Reading the interface of a minibinder against a CdiA toxin domain

The starting design is a 69-residue helical minibinder, modelled against a CdiA toxin EC869-like domain-containing protein from Gluconobacter.

Target: MTLSGKPVDPKYQNGIQWWSKGGGIKTQGEPYEIWVANKLQPDGYIWLADYKNNWKAFDQWNATSGDAVSDKTLDMQATTYANPNRVEARIVTNVEQMLRYQSGGGEIIDPSVAQAKGIPASLQFSKGDIDTYTLSLGVPREPTEGQWEALCKAYQFAKERVAEESLEQKRPLSINFDITDIA

Starting design: DFRLLSRRWRRQRRWFRRDGFSDEDIRQQLIVFLVIMRFGDDDDFDDDDYRRLFDNNDDLQRLFDLLLR

Predicted complex (target, then binder):
């Protein structure tokens, strides 16, 4: 089920089962990641989990635009997130995790090993290859006013941190939050 | 490694304090920070899940004490 109400690819139509609605561990993040992967594929994004499990920080990568995408879900219906500070703090920490990325998408940085495993060279990107950090956030309903304010505060944190990275790397960098209401 | 981790935490803590987070909130967020840094984020986890992972990891508890200084 998409946030627009349109069905996802039929083989992924189990939907997202949010924790606060009786979902179990892994019924929330993985379906959203698959949905984003399918949505971004026509625009030249590669779904990193297709090639190796346990990629750190990012789920999709576009080598042409230099856009590294981290897919996260946040069940804002959960009691914890009635406190907007918890929303802000969670997103701030996710941003820091993205900025911690250095290279290699994990263990495969040797080109000869990557070629032997059929892993495209475009999957082996480093921090210096990233022009845009994108947080693709899936939520079960429209955030409340307080939760929107918390997301805006977290976005200002992200902009400040990315500006610092831009100065350290001496090149322009961007941060984007893409918030999707997906039930 | 620890120096970089400490710098990143202190920056987040400073941000949270500017936004009026209580000391109790900040302690909880340090737990979340350490668990995510060690194990990665899990979208299905709530604060109790992070606390449980933290309580079962002596190294993280040691880092927590060091970073509260």

The binder's first helix lies across two target helices, with W15 against target F157 and F16 against target A89 and V92. Its second helix runs past target R86, T93 and R100, and the acidic loop that follows reaches target K72, T73 and R90. All structures and effects here are computed, not measured by experiment. Each trial makes substitutions in the binder and is compared with the best design so far, called the reference.

Trial 1. Q29, in the second helix, rests against target A89. Is binding lost with Q29M?

Prediction: yes, it declines sharply. No reliable pose emerges. Methionine is similar in length to glutamine but lacks its amide, so this position may need a polar tip, although the starting contacts do not show why.

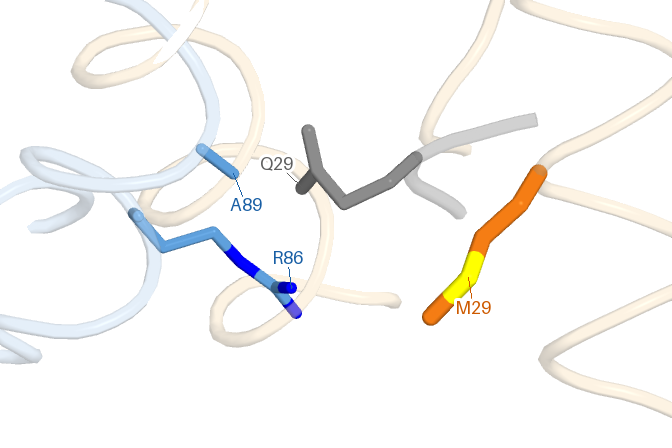
Q29M overlaid on the reference pose near target R86 and A89, with the old side chain gray, the new one orange and target residues blue. Dashes in these pictures mark polar contacts in a single prediction; the discussion ignores those that don't recur across predictions.

Trial 2. D25 forms a salt bridge with target R86. In the loop, D42's backbone hydrogen bonds to target R90, while D43 engages target Q28, K72 and T73. How do D25T, D42H and D43Q affect the favourability of binding?

Prediction: it goes far down. The model cannot place the binder with confidence. Removing acids that face a basic surface is a plausible cause, but the substitutions cannot be judged separately.

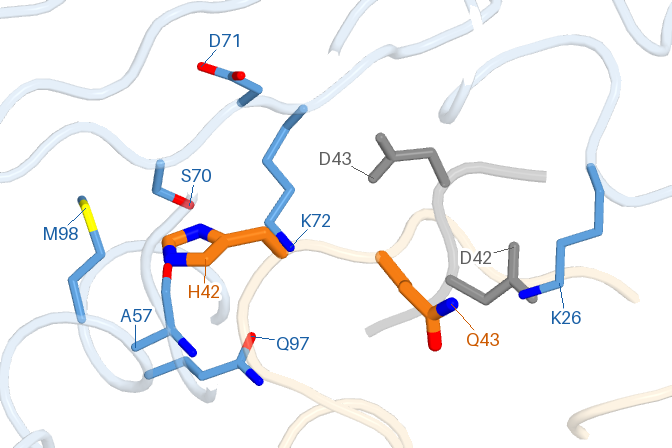
D43Q and D42H overlaid on the reference pose, with target K26, K72 and Q97 among the residues drawn.

Trial 3. F21, between the first two helices, covers target N85, E88 and A89. In the second helix, binder Q28 leans on target R86 and F33 grazes target T93. Quick check on F21Y, Q28L and F33A: gain, loss, or wash?

Prediction: a large loss. The pose becomes uncertain. The added hydroxyl, the lost amide or the space left by a deleted ring could each be responsible.

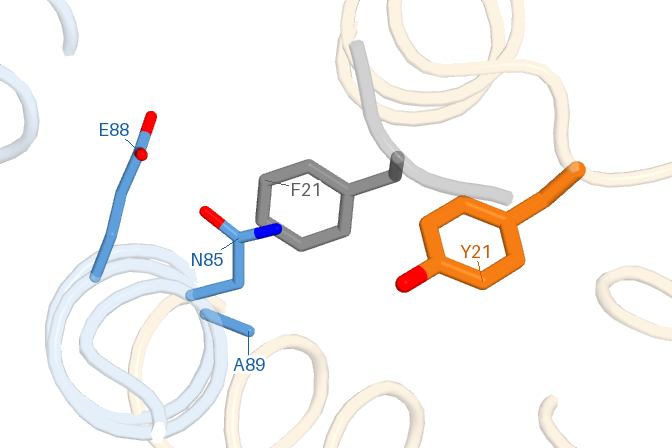
F21Y overlaid on the reference pose beside target N85, E88 and A89.

Trial 4. Q12 touches target V92 and E96 and hydrogen bonds to target T93. F16 covers target A89 and V92, and Y50, in the third helix, hydrogen bonds to target R90. Does the binder bind better with Q12M, F16S and Y50H?

Prediction: no, much worse. No dependable complex is found. Serine would leave a hydrophobic patch uncovered, though either of the other changes may contribute.

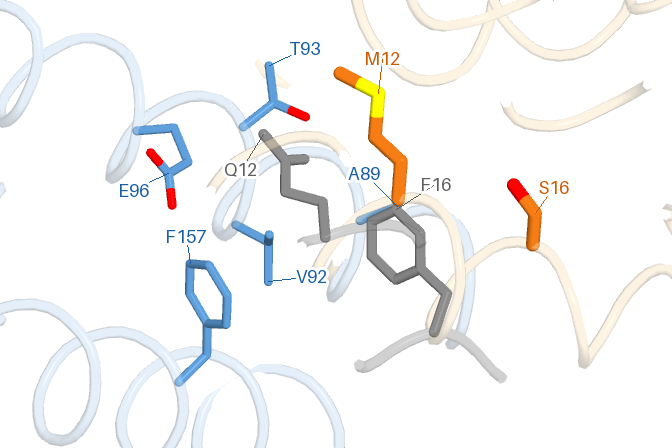
Q12M and F16S overlaid on the reference pose near target A89, V92, T93 and E96.

Trial 5. M37, late in the second helix, lies against target R100 and hydrogen bonds to it through the backbone. Is binding lost with M37Q?

Prediction: no, it is preserved at about the same level. Glutamine only brushes R100, and binder R11 trades its salt bridge with target E164 for one with target E96. The methionine contact seems dispensable, but the reference keeps M37.

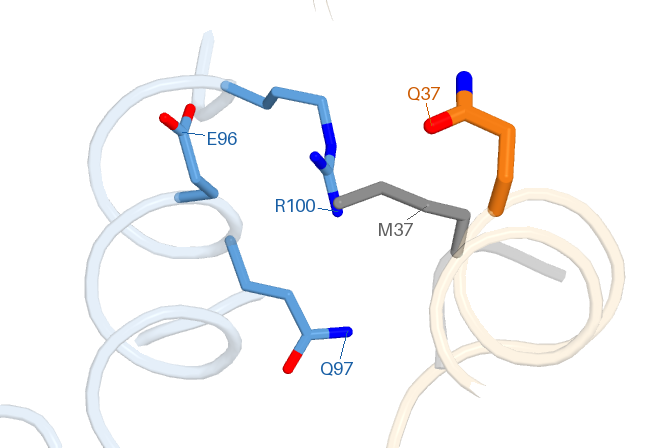
M37Q beside target E96, Q97 and R100.

Trial 6. Loop residue D42 hydrogen bonds to target R90 through its backbone. How does D42S affect the favourability of binding?

Prediction: it drops steeply. The binder has no well-defined placement. Serine could make the same backbone bond, so the contacts do not explain this. A change in the loop's preferred shape is one possibility.

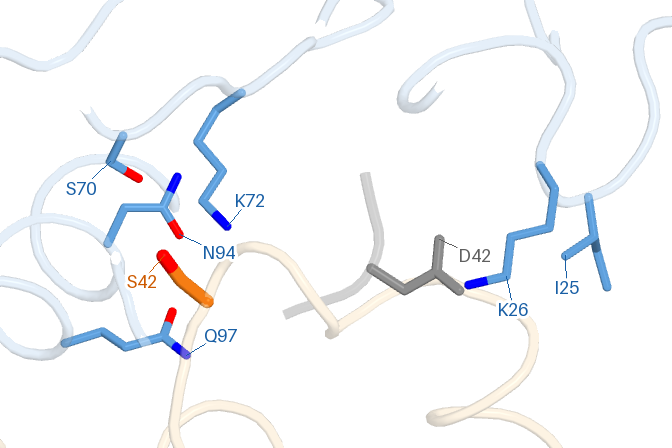
D42S overlaid on the reference pose near target I25, K26, K72 and N94.

Trial 7. R8, in the first helix, presses against target R100 and is also near target R161, both positive like itself. Gain, loss, or wash for R8S?

Prediction: a large gain. Serine hydrogen bonds to target E96, and binder R11 also pairs with E96. Binder Q29 gains hydrogen bonds to target R86 and the A89 backbone, while D25 loses its salt bridge. Relief of charge repulsion is the likely reason for the gain. R8S joins the reference.

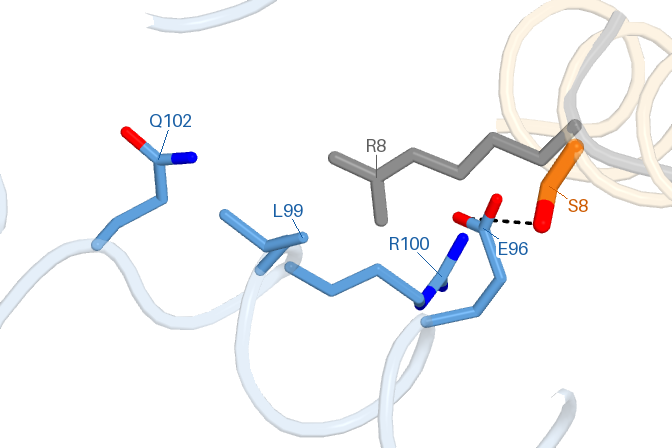
R8S with target E96, L99, R100 and Q102.

Trial 8. D55, in the third helix, has no steady contact with the target. Does the binder bind better with D55E?

Prediction: no, about the same. Glutamate makes no lasting contact either, and keeping the same charge away from the interface probably changes little. D55 stays.

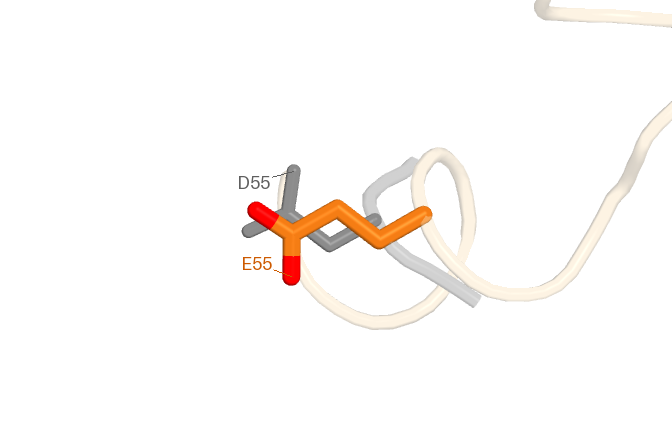
D55E, with no target residue close enough to be drawn.

Trial 9. F16 covers target A89 and V92, D19 sits near the like charge of target E88, and V32, in the second helix, skims target R86 and R90. Is binding lost with F16I, D19E and V32Q?

Prediction: yes, it declines heavily. E19 gains a salt bridge with target K153 but stays close to E88, and Q32 settles against R90. I16 has no steady hold on the target. Losing the ring's coverage may outweigh the new contacts, though this trial does not isolate it.

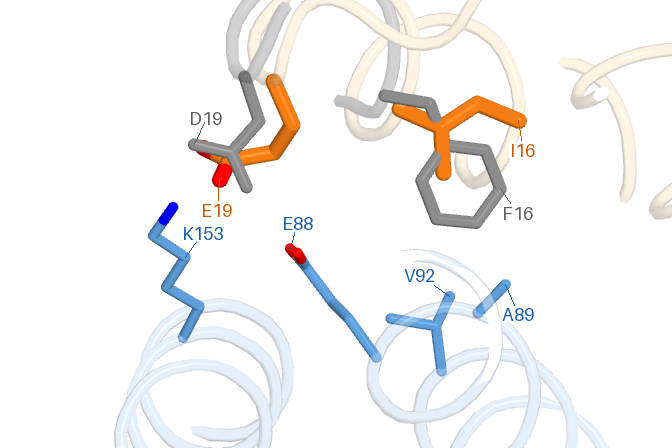
D19E and F16I with target E88, A89, V92 and K153.

Trial 10. In the current reference, D25 hydrogen bonds to target N83 and N85, near the start of the second helix. How does D25N affect the favourability of binding?

Prediction: it falls a long way. No convincing pose remains. Asparagine keeps the size but drops the charge and turns an acceptor into a donor. This suggests that the carboxylate matters, both for those bonds and for attraction to nearby target R86.

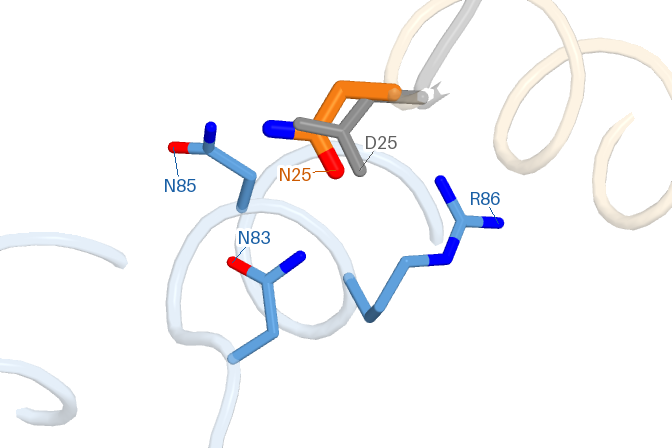
D25N overlaid on the reference pose near target N83, N85 and R86.

Trial 11. L4, early in the first helix, just reaches target R100, and loop residue F45 lightly touches target Y81 and R90. Are L4A and F45W a gain, a loss, or a wash?

Prediction: a gain. A4 has no steady target contact, W45 only grazes R90, and binder I36 loses its contact with target T93. These contacts do not account for the improvement. Both substitutions are carried forward.

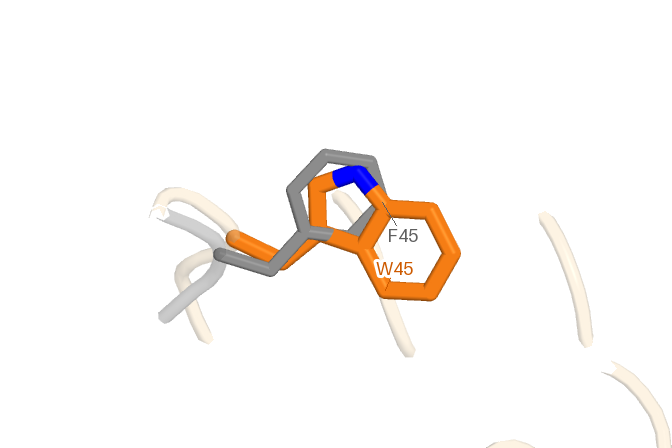
F45W, with no target residue close enough to be drawn.

Trial 12. Q12 touches target V92 and E96 and hydrogen bonds to target T93. D19 now pairs with target K153 while still near target E88, and D43 hydrogen bonds to target Q28 and T73. Does the binder bind better with Q12V, D19Q and D43G?

Prediction: yes, better. V12 keeps the packing against V92 and E96, Q19 rests on E88 without a like charge, and G43 only brushes target R90. Hydrophobic fit, reduced repulsion and a freer loop could each help offset the lost polar bonds. All three enter the reference.

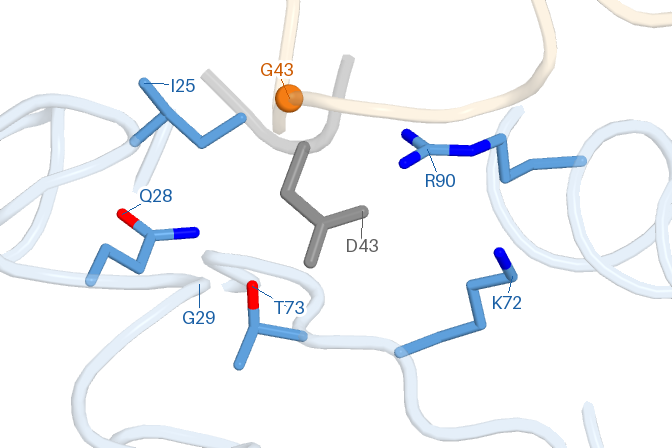
D43G with target I25, Q28, K72, T73 and R90.

Trial 13. F16 covers target A89 and V92, while loop residues D42 and D46 now make only glancing contact with target I25 and T80, respectively. Is binding lost with F16Y, D42I and D46T?

Prediction: no, it is gained. Y16 keeps the packing and adds hydrogen bonds to target T93 and the A89 backbone. I42 and T46 remain marginal contacts, and binder D25 regains its salt bridge with target R86. Tyrosine's hydroxyl is an appealing explanation, but the credit is shared. Since D42S fared badly earlier, tolerance at 42 may depend on the replacement or on the surrounding loop. All three are kept.

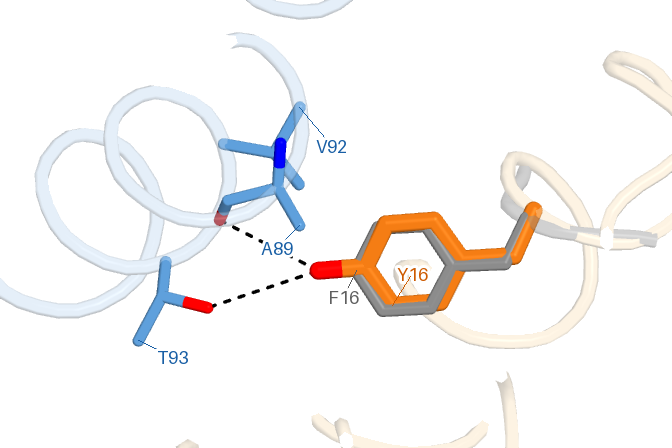
F16Y with target A89, V92 and T93.

Trial 14. Y16 both covers and hydrogen bonds to the target patch of A89, V92 and T93, and I42 grazes target I25. How do Y16L and I42P affect the favourability of binding?

Prediction: it goes down. L16 touches only A89, P42 still skims I25, and the D25 salt bridge disappears. Binder Q29 takes over hydrogen bonding to A89 and T93, apparently without making up the difference. The missing ring is a likely cause, though proline may also constrain the loop. The reference stands.

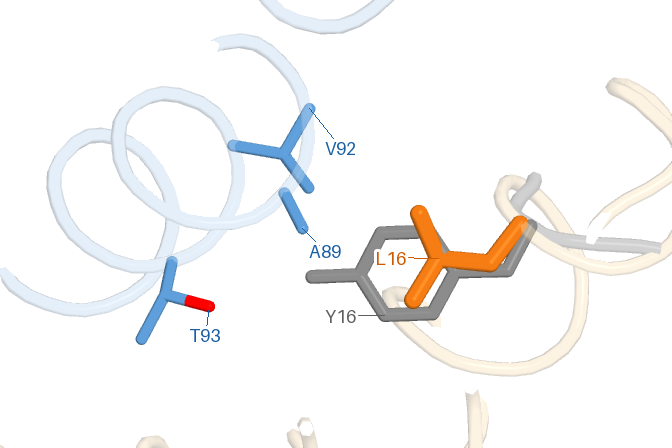
Y16L with target A89, V92 and T93.

Trial 15. I42 sits in the loop, in light contact with target I25. Gain, loss, or wash for I42L?

Prediction: a wash. Leucine brushes target W19 as well as I25, but neither contact is firm, which probably explains why the two similar side chains fare alike. I42 stays.

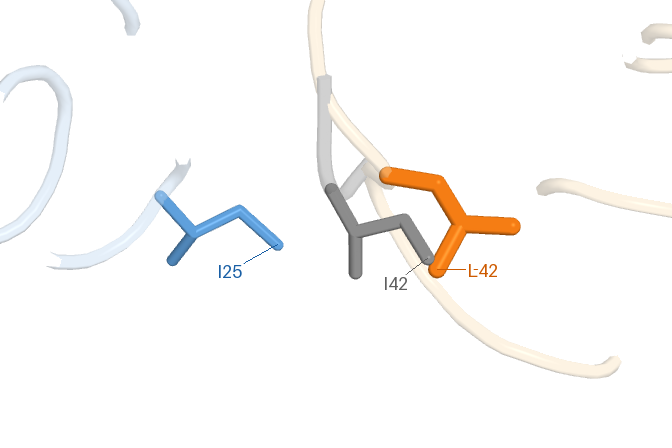
I42L beside target I25.

Trial 16. R11, in the first helix, forms a salt bridge with target E164 while lying against target R161. D25 pairs with target R86. Does the binder bind better with R11N and D25S?

Prediction: no, far worse. N11 still touches R161, but both salt bridges are gone and S25 makes no steady contact. The result fits the earlier sensitivity of D25, so the cost of R11N alone is unknown.

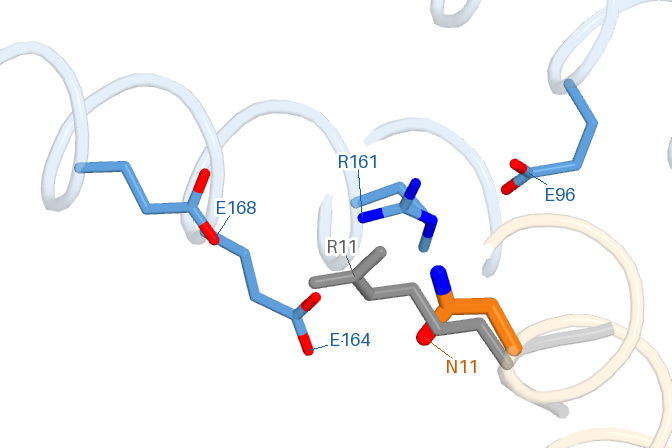
R11N with target E96, R161, E164 and E168.

Trial 17. W15 lies against target Q156, F157 and E160 and hydrogen bonds to target E88. Is binding lost with W15R?

Prediction: yes, it declines greatly. Arginine forms a salt bridge with E88, hydrogen bonds to the target K153 backbone and still touches F157. However, packing against Q156 and E160 is lost, and binder A4 and S8 lose contacts with target R100. A flexible charged chain seems a poor replacement for the broad indole ring.

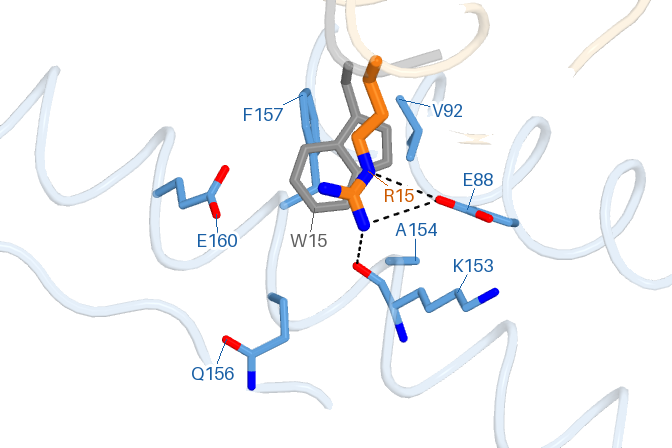
W15R with target E88, K153, Q156, F157 and E160.

The best design overall comes from trial 13 and carries L4A, R8S, Q12V, F16Y, D19Q, D42I, D43G, F45W and D46T. It has a confidently modelled interface and is predicted to bind far better than the start.

Final design: DFRALSRSWRRVRRWYRRQGFSDEDIRQQLIVFLVIMRFGDIGDWTDDDYRRLFDNNDDLQRLFDLLLR

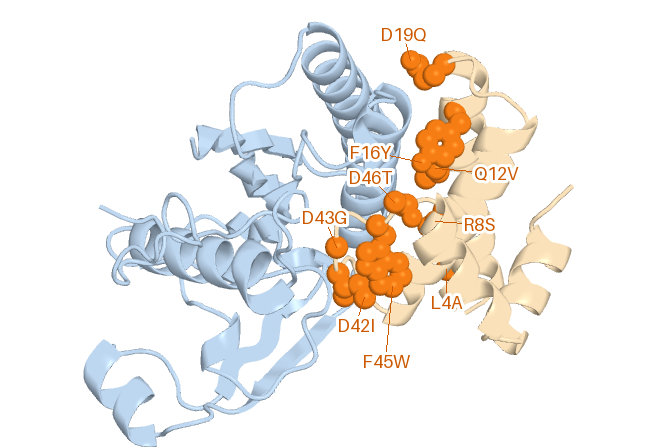
The whole final complex, with the target pale blue, the binder pale orange and side chains that differ from the start as orange spheres.

For this target, the predictions favor a first helix built around two aromatics: tryptophan at binder position 15 against target F157, and a ring at 16 over target A89 and V92. Tyrosine there can also hydrogen bond to target T93. Position 8 does much better with a small, neutral serine than with an arginine beside target R100 and R161. Valine at 12 and glutamine at 19 suit the best design, though they were only tested as part of a group.

In the second helix, the predictions favor aspartate at 25, facing target N85 and R86, and glutamine at 29, beside target A89. The final model also pairs binder R11 with target E164, D47 with target R86, and D41 and D44 with target R90, though none of these was tested alone. Positions 37 and 55 tolerate the changes tried, and 42 accepts isoleucine or leucine in the later loop.

The predictions argue against a positive charge at 8, a neutral residue at 25, methionine at 29 and the loss of either ring at 15 or 16. Even a new salt bridge is not predicted to make up for removing the tryptophan at 15.